Target, an ABM domain-containing protein from bacteria: MSKKLSIIRFKPKPEHYDDFLQDVIENGKEREPGTHFVMKKDDEVIAIVIRDSEGFEQSAQDGVVNWLDERRPMLQEFDPVNRHTIPMTGDLIE

Starting antibody Fv: VH: EVQLLESGGGLVQPGGSLRLSCAASGLTFSRYPMTWVRQAPGKGLEWVSGIRRSGSITYYADSVKGRFTISRDNSKNTLYLQMNSLRAEDTAVYYCAKHGYGSFAIDYWGQGTLVTVSS VL: DIQMTQSPSSLSASVGDRVTITCRSSQGISRLLAWYQQKPEKAPQSLIYAASRLQSGVPSRFSGSGSGTDFTLTISNLQPEDFATYYCQQYYSRRGTFGGGTKVEIK

Structure prediction before any mutation:
Amino acid sequence: MSKKLSIIRFKPKPEHYDDFLQDVIENGKEREPGTHFVMKKDDEVIAIVIRDSEGFEQSAQDGVVNWLDERRPMLQEFDPVNRHTIPMTGDLIE
Amino acid sequence: EVQLLESGGGLVQPGGSLRLSCAASGLTFSRYPMTWVRQAPGKGLEWVSGIRRSGSITYYADSVKGRFTISRDNSKNTLYLQMNSLRAEDTAVYYCAKHGYGSFAIDYWGQGTLVTVSS
Amino acid sequence: DIQMTQSPSSLSASVGDRVTITCRSSQGISRLLAWYQQKPEKAPQSLIYAASRLQSGVPSRFSGSGSGTDFTLTISNLQPEDFATYYCQQYYSRRGTFGGGTKVEIK
Repeated sequence: MSKKLSIIRFKPKPEHYDDFLQDVIENGKEREPGTHFVMKKDDEVIAIVIRDSEGFEQSAQDGVVNWLDERRPMLQEFDPVNRHTIPMTGDLIE
Repeated sequence: EVQLLESGGGLVQPGGSLRLSCAASGLTFSRYPMTWVRQAPGKGLEWVSGIRRSGSITYYADSVKGRFTISRDNSKNTLYLQMNSLRAEDTAVYYCAKHGYGSFAIDYWGQGTLVTVSS
Repeated sequence: DIQMTQSPSSLSASVGDRVTITCRSSQGISRLLAWYQQKPEKAPQSLIYAASRLQSGVPSRFSGSGSGTDFTLTISNLQPEDFATYYCQQYYSRRGTFGGGTKVEIK
């Protein structure tokens, strides 16, 4: 019954910013209402996702990795460790 | 089962126009990006144009940019390619192709419609 | 645009053979490469995506490998239905270019 909250930061290349922003928006269209948000901030696009703990690990491995891999050419790296994303995930406290 | 059925091909003179349609069934059409790929007689495959699931952003090969317009009507499950200022080198079979969910890779192809541009 | 070079342009093989087709890109494309099969007078069919992942329903005798600029499609135990033309495509960019094709003919 516990929920996780993830904040994922992306830094699209300037020429791909609008294209990538739309990708993030479209990726959230199939999610439960009120569980996916998209924020524009400076040169970043930030996805905010709420999901059940049980489904989180399965979804993150199978879908998000393939989705991200196809989109890495549109993104700038933050640094060698994080590369194309800076994720933060924790327990949602309600 | 997924079906993609192209129509609207035919014989047209250079400088003419033609509109291709691709009727989709057996899928939730509005979920998927779509692409047109063409193949000249006896030749290989050539990417022509792509469109996002919403229709808001479109992409074109340099060889067709400014002459071709891709569009879609999600309420009619139909993809379109408006071809203007046609040239002999546009002669090809035109395939409608479907991407996977959230993917740039093509996972399903229509049967194609032949466009012949001949003076 | 990213150029894709396939080799060979054609090959002859017998049922039961192992054949290998190569595809090279003009720049790094990571693993963002697909393979398609096209039989004469037919539409292409999707075989492999992400360089090595089989599309649903594709027999396990097909396999793909590679990353960066050099990619291979391998058909083990070639069957009569595998005689066709094979194309690679990069989808590293949204302007996904195709290789020139490899025709696999029965010997």

The site was strongly acidic. It comprised a helical stretch from Asp18 to Asn27, the loop residues Lys29 and Glu30, and a second helical stretch from Asn66 to Met74. Binder residues are marked HC (heavy chain) or LC (light chain), unmarked residues belong to the target, and numbering is sequential along each chain. All structures and effects were computed, not measured by experiment.

At the outset, HC Arg31, HC Arg52, HC Arg53 and LC Arg94 paired with the target's carboxylates, while HC Phe104, LC Leu32, LC Tyr91 and LC Tyr92 covered the surface around Glu70 and Pro73. Each mutant was compared with the parent sequence, meaning the best design up to that point.

HC I57R with LC R53K gave a predicted better binder. In CDR-H2, HC Ile57 had rested against Gln22, whereas arginine lay along Asp18 and Asp19 and formed a salt bridge with the latter. LC Lys53 hydrogen-bonded to Asn66, where the old arginine had made no lasting contact. Either change could have contributed, and both were carried forward.

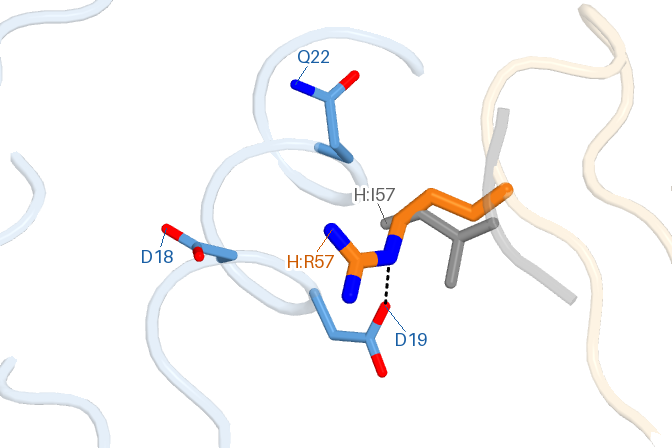
HC I57R near Asp18, Asp19 and Gln22, with the old side chain gray, the new one orange and target residues blue. Dashes in these pictures mark polar contacts in a single prediction; the text counts only contacts that most of the models share.

As a result of HC A105V, predicted affinity increased. Both alanine and valine only grazed Glu70, so the contacts did not explain the gain. The larger side chain may have steadied CDR-H3. Valine joined the parent sequence.

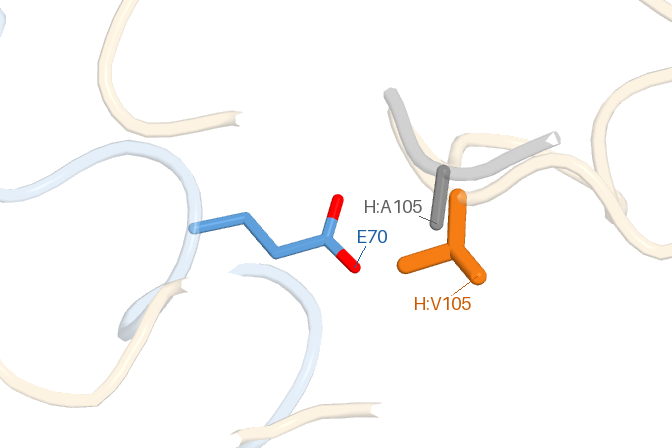
HC A105V beside target Glu70.

For HC Y101N, modelled binding was essentially unchanged. This CDR-H3 tyrosine had packed against Glu30 and hydrogen-bonded to it and to the Asn27 backbone. Asparagine kept only the Glu30 hydrogen bond, and the link from LC Lys53 to Asn66 also disappeared. The ring seemed dispensable, but the parent sequence stood.

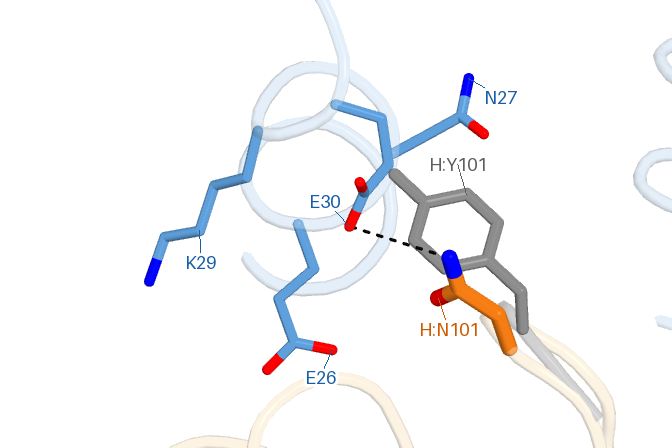
HC Y101N with target Glu26, Asn27, Lys29 and Glu30.

The pairing of HC S56H and HC S103R was predicted to hurt binding. HC Ser103 had hydrogen-bonded to Glu70, and arginine instead formed a salt bridge there and leaned on Asn66. Histidine lost the faint contact of HC Ser56 with Gln22 and Glu26, while HC Tyr101 traded its Glu30 hydrogen bond for one to the Glu26 backbone. An added charge pair thus did not guarantee a gain, and neither substitution was kept.

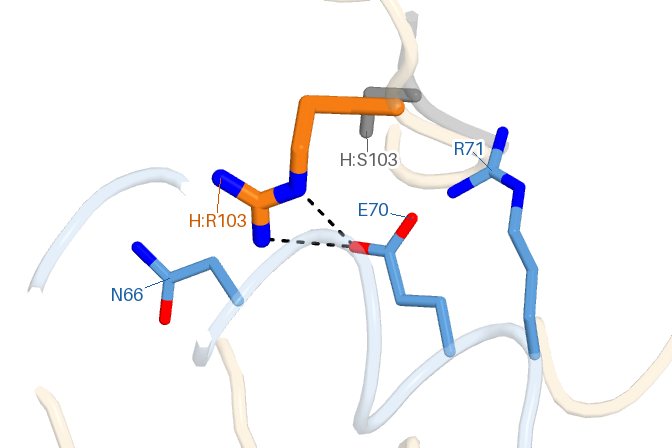
HC S103R with target Asn66, Glu70 and Arg71.

The computed effect of LC K53N was inconsequential. The shorter asparagine in CDR-L2 gave up the hydrogen bond to Asn66, which suggested that this bond was worth little. Lysine stayed.

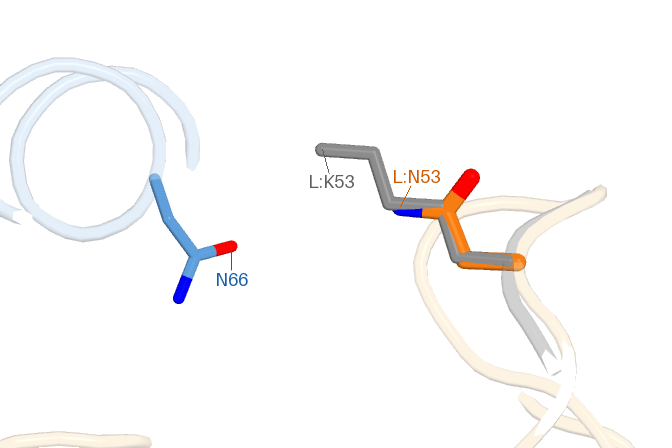
LC K53N beside target Asn66.

HC F104D with LC L32K gave a much worse predicted binder. HC Phe104 had packed against Glu70 and Arg71, with a backbone hydrogen bond to Glu70, and LC Leu32 had covered Glu70 and Pro73. The mutant could not be placed reliably, so its contacts were unknown. Charging this nonpolar cluster was a plausible cause, and the pair was dropped.

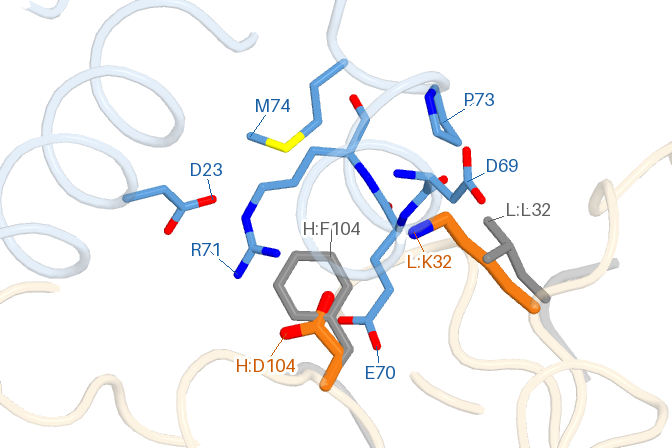
LC L32K and HC F104D laid onto the earlier pose, near target Asp23, Glu70, Arg71 and Pro73.

After HC Y59I, predicted affinity held. The CDR-H2 tyrosine had hydrogen-bonded to Asp19 and packed against it, and isoleucine did neither. Other binder residues also engaged Asp19, perhaps making the tyrosine redundant. The parent sequence was retained.

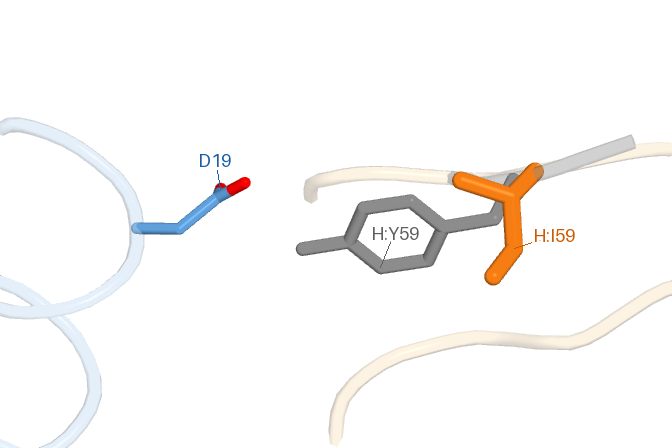
HC Y59I beside target Asp19.

For LC L32N with LC Y91Q, modelled binding was greatly weakened, and no dependable arrangement of the complex emerged. Small polar amides replaced the leucine over Glu70 and Pro73 and the CDR-L3 ring against Glu70. Loss of that packing was a likely cause, though the two effects could not be separated. Both were discarded.

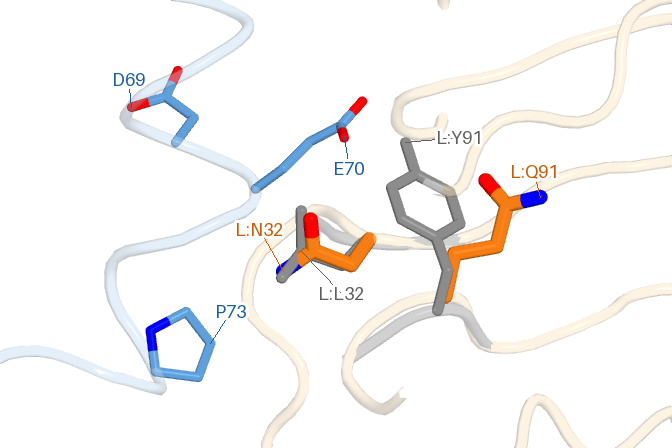
LC L32N and LC Y91Q laid onto the earlier pose, with target Asp69, Glu70 and Pro73.

LC L32K alone was predicted to hurt binding severely, again leaving the binding mode uncertain. It was therefore enough to account for the result with HC F104D, whose own effect remained unknown. Despite the acids nearby, this CDR-L1 position apparently needed leucine's fit against Glu70 and Pro73 more than a positive charge. Leucine stayed.

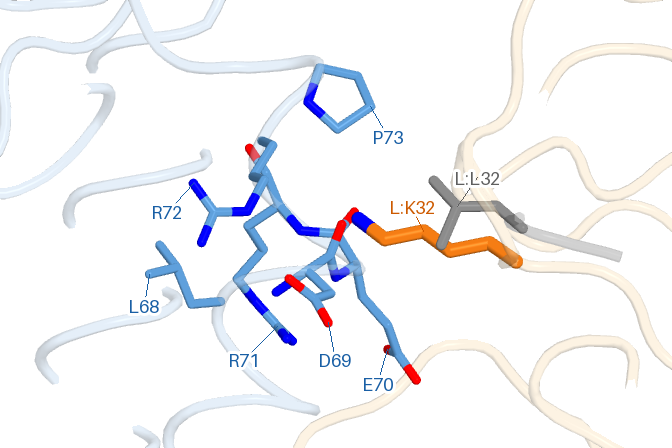
LC L32K laid onto the earlier pose, with target residues Leu68 through Pro73.

The HC Y59H mutant came out about level with the parent sequence in predicted binding and was not adopted. Histidine, like isoleucine, had no persistent contact with Asp19, reinforcing the inference that the tyrosine's contacts were optional.

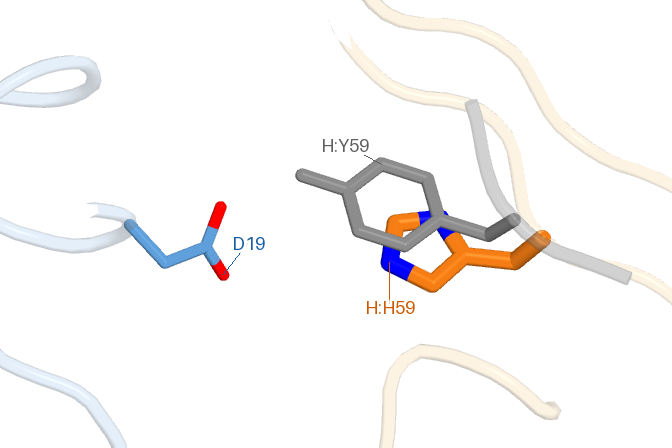
HC Y59H beside target Asp19.

HC S56G with LC Y92R gave a much worse predicted binder, whose position on the target was unresolved. HC Ser56 had only brushed Gln22 and Glu26, while LC Tyr92 had packed against Pro73. Aromatic rings pack well on proline, making the lost tyrosine the likelier cause, although glycine could also have loosened CDR-H2. Neither was kept.

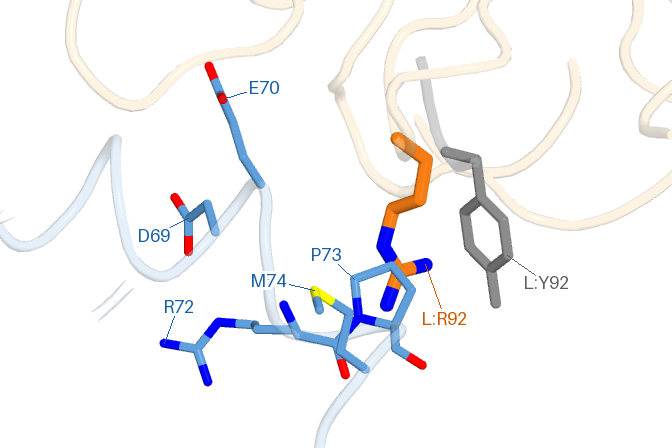
LC Y92R laid onto the earlier pose, near target Asp69, Glu70, Arg72, Pro73 and Met74.

As a result of HC G102K and LC R95P, predicted affinity increased. HC Gly102 had offered only a backbone hydrogen bond to Arg71. Lysine kept it, packed along Asn27 and hydrogen-bonded to that residue's side chain and backbone, so that one position spanned both helical stretches. LC position 95 had no regular target contact before or after, and LC Arg94 lost its salt bridge to Asp23. The lysine offered the more visible explanation, but proline may have helped by shaping CDR-L3. Both entered the parent sequence.

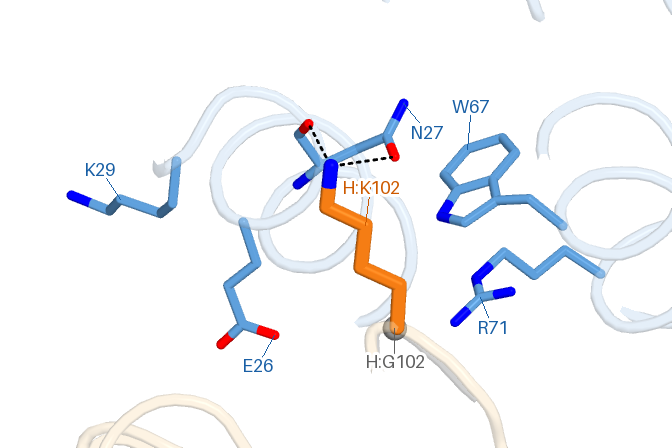
HC G102K with target Glu26, Asn27, Lys29, Trp67 and Arg71.

For HC K102Y with LC R94P, modelled binding fell sharply, and no trustworthy complex was obtained. The substitutions removed the lysine that engaged Asn27 and the arginine that paired with Asp19. Lost charge, a bulky ring or a second consecutive proline in CDR-L3 could each have been responsible. The mutant was set aside.

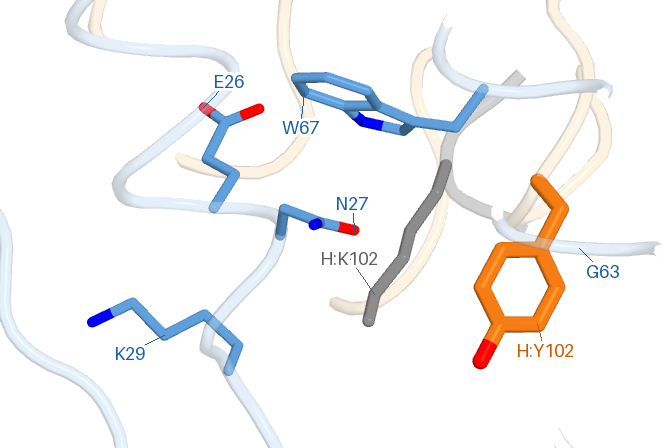
HC K102Y laid onto the earlier pose, near target Glu26, Asn27, Lys29, Gly63 and Trp67.

HC R52P was predicted to hurt binding severely and yielded no reliable placement. HC Arg52 had formed salt bridges with Asp19, Asp23 and Glu26, hydrogen-bonded to the Asp19 backbone and packed against Gln22. Proline could supply neither the charge nor the reach, and may also have distorted CDR-H2. Arginine was retained.

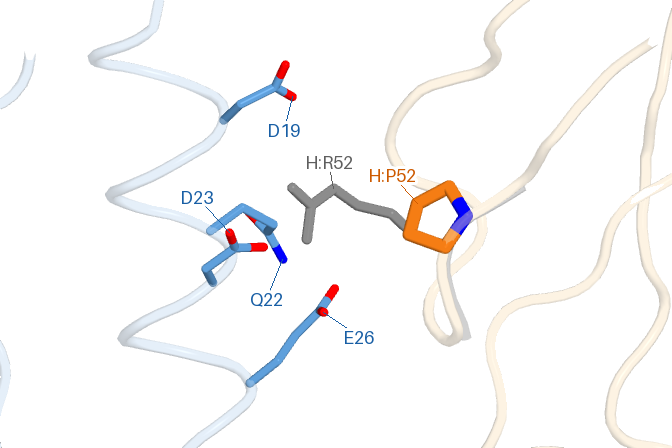
HC R52P laid onto the earlier pose, with target Asp19, Gln22, Asp23 and Glu26.

The computed effect of HC R52H with HC S56Q was strongly detrimental. Histidine merely skimmed Asp23, and glutamine made no stable contact. HC Arg57 picked up Asp23 and the Asp19 backbone, but HC Arg31 lost its packing on Glu30, as did HC Arg53 on Glu26 and Lys29. Together with the proline mutant, this suggested that the acidic cluster needed a long cation at HC position 52. The pair was dropped.

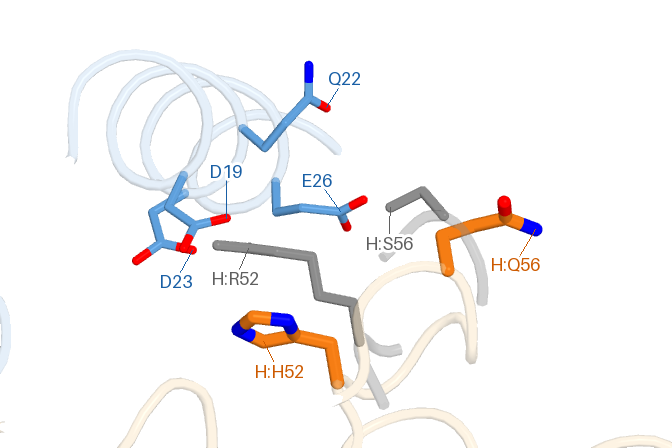
HC R52H and HC S56Q with target Asp19, Gln22, Asp23 and Glu26.

HC R53Y with HC K102Q gave a worse predicted binder. Tyrosine still packed against Glu26 but lost the arginine's Glu30 salt bridge and Lys29 contact. Glutamine kept the Arg71 bond and most of the hold on Asn27, exchanging the bond to its backbone for one to Trp67, while HC Ser56 gained a bond to Glu26. The new hydrogen bonds apparently did not make up for two lost positive charges, and the parent sequence stood.

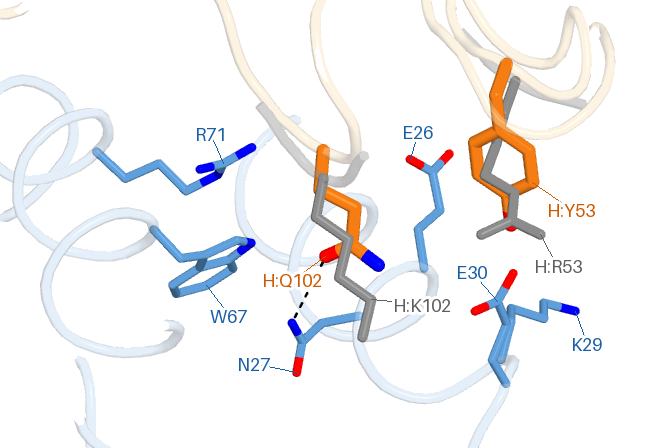
HC K102Q and HC R53Y with target Glu26, Asn27, Lys29, Glu30, Trp67 and Arg71.

After LC L32I, predicted affinity decreased sharply. Isoleucine packed against Glu70 and Pro73 just as leucine had, so the contacts did not explain the loss. Since lysine and the asparagine-containing mutant also fared badly, the position probably required leucine's particular shape, beyond nonpolar character alone. The substitution was not kept.

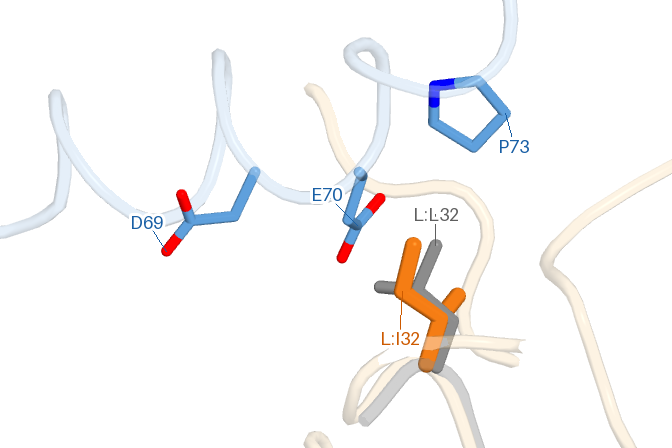
LC L32I with target Asp69, Glu70 and Pro73.

The best design carried HC I57R, HC G102K, HC A105V, LC R53K and LC R95P. It had a confidently modelled interface and was predicted to bind far better than the starting antibody.

Final sequence: VH: EVQLLESGGGLVQPGGSLRLSCAASGLTFSRYPMTWVRQAPGKGLEWVSGIRRSGSRTYYADSVKGRFTISRDNSKNTLYLQMNSLRAEDTAVYYCAKHGYKSFVIDYWGQGTLVTVSS VL: DIQMTQSPSSLSASVGDRVTITCRSSQGISRLLAWYQQKPEKAPQSLIYAASKLQSGVPSRFSGSGSGTDFTLTISNLQPEDFATYYCQQYYSRPGTFGGGTKVEIK

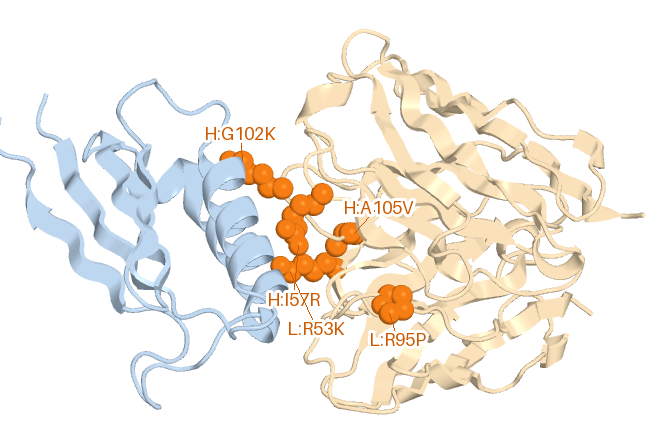
The whole final complex, with the target pale blue, the binder pale orange and side chains differing from the start shown as orange spheres.

Overall, the predictions favored long, positively charged side chains along the target's acidic stretch from Asp19 to Glu30. HC Arg52 had the clearest support, backed by HC Arg57 and LC Arg94 at Asp19, HC Arg31 and HC Arg53 at Glu30, and HC Lys102 at Asn27. HC Arg31 was never varied, and the other supporting positions changed only in pairs. Around Glu70 and Pro73, the predictions favored closely fitted nonpolar and aromatic side chains, above all LC Leu32, together with HC Phe104, LC Tyr91 and LC Tyr92. Valine was preferred to alanine at HC position 105.

HC positions 59 and 101 and LC position 53 tolerated the replacements tried. The changes to avoid, on these predictions, were stripping positive charge from CDR-H2, putting charged or small polar residues into the packing cluster over Glu70 and Pro73, and replacing LC Leu32, even with isoleucine.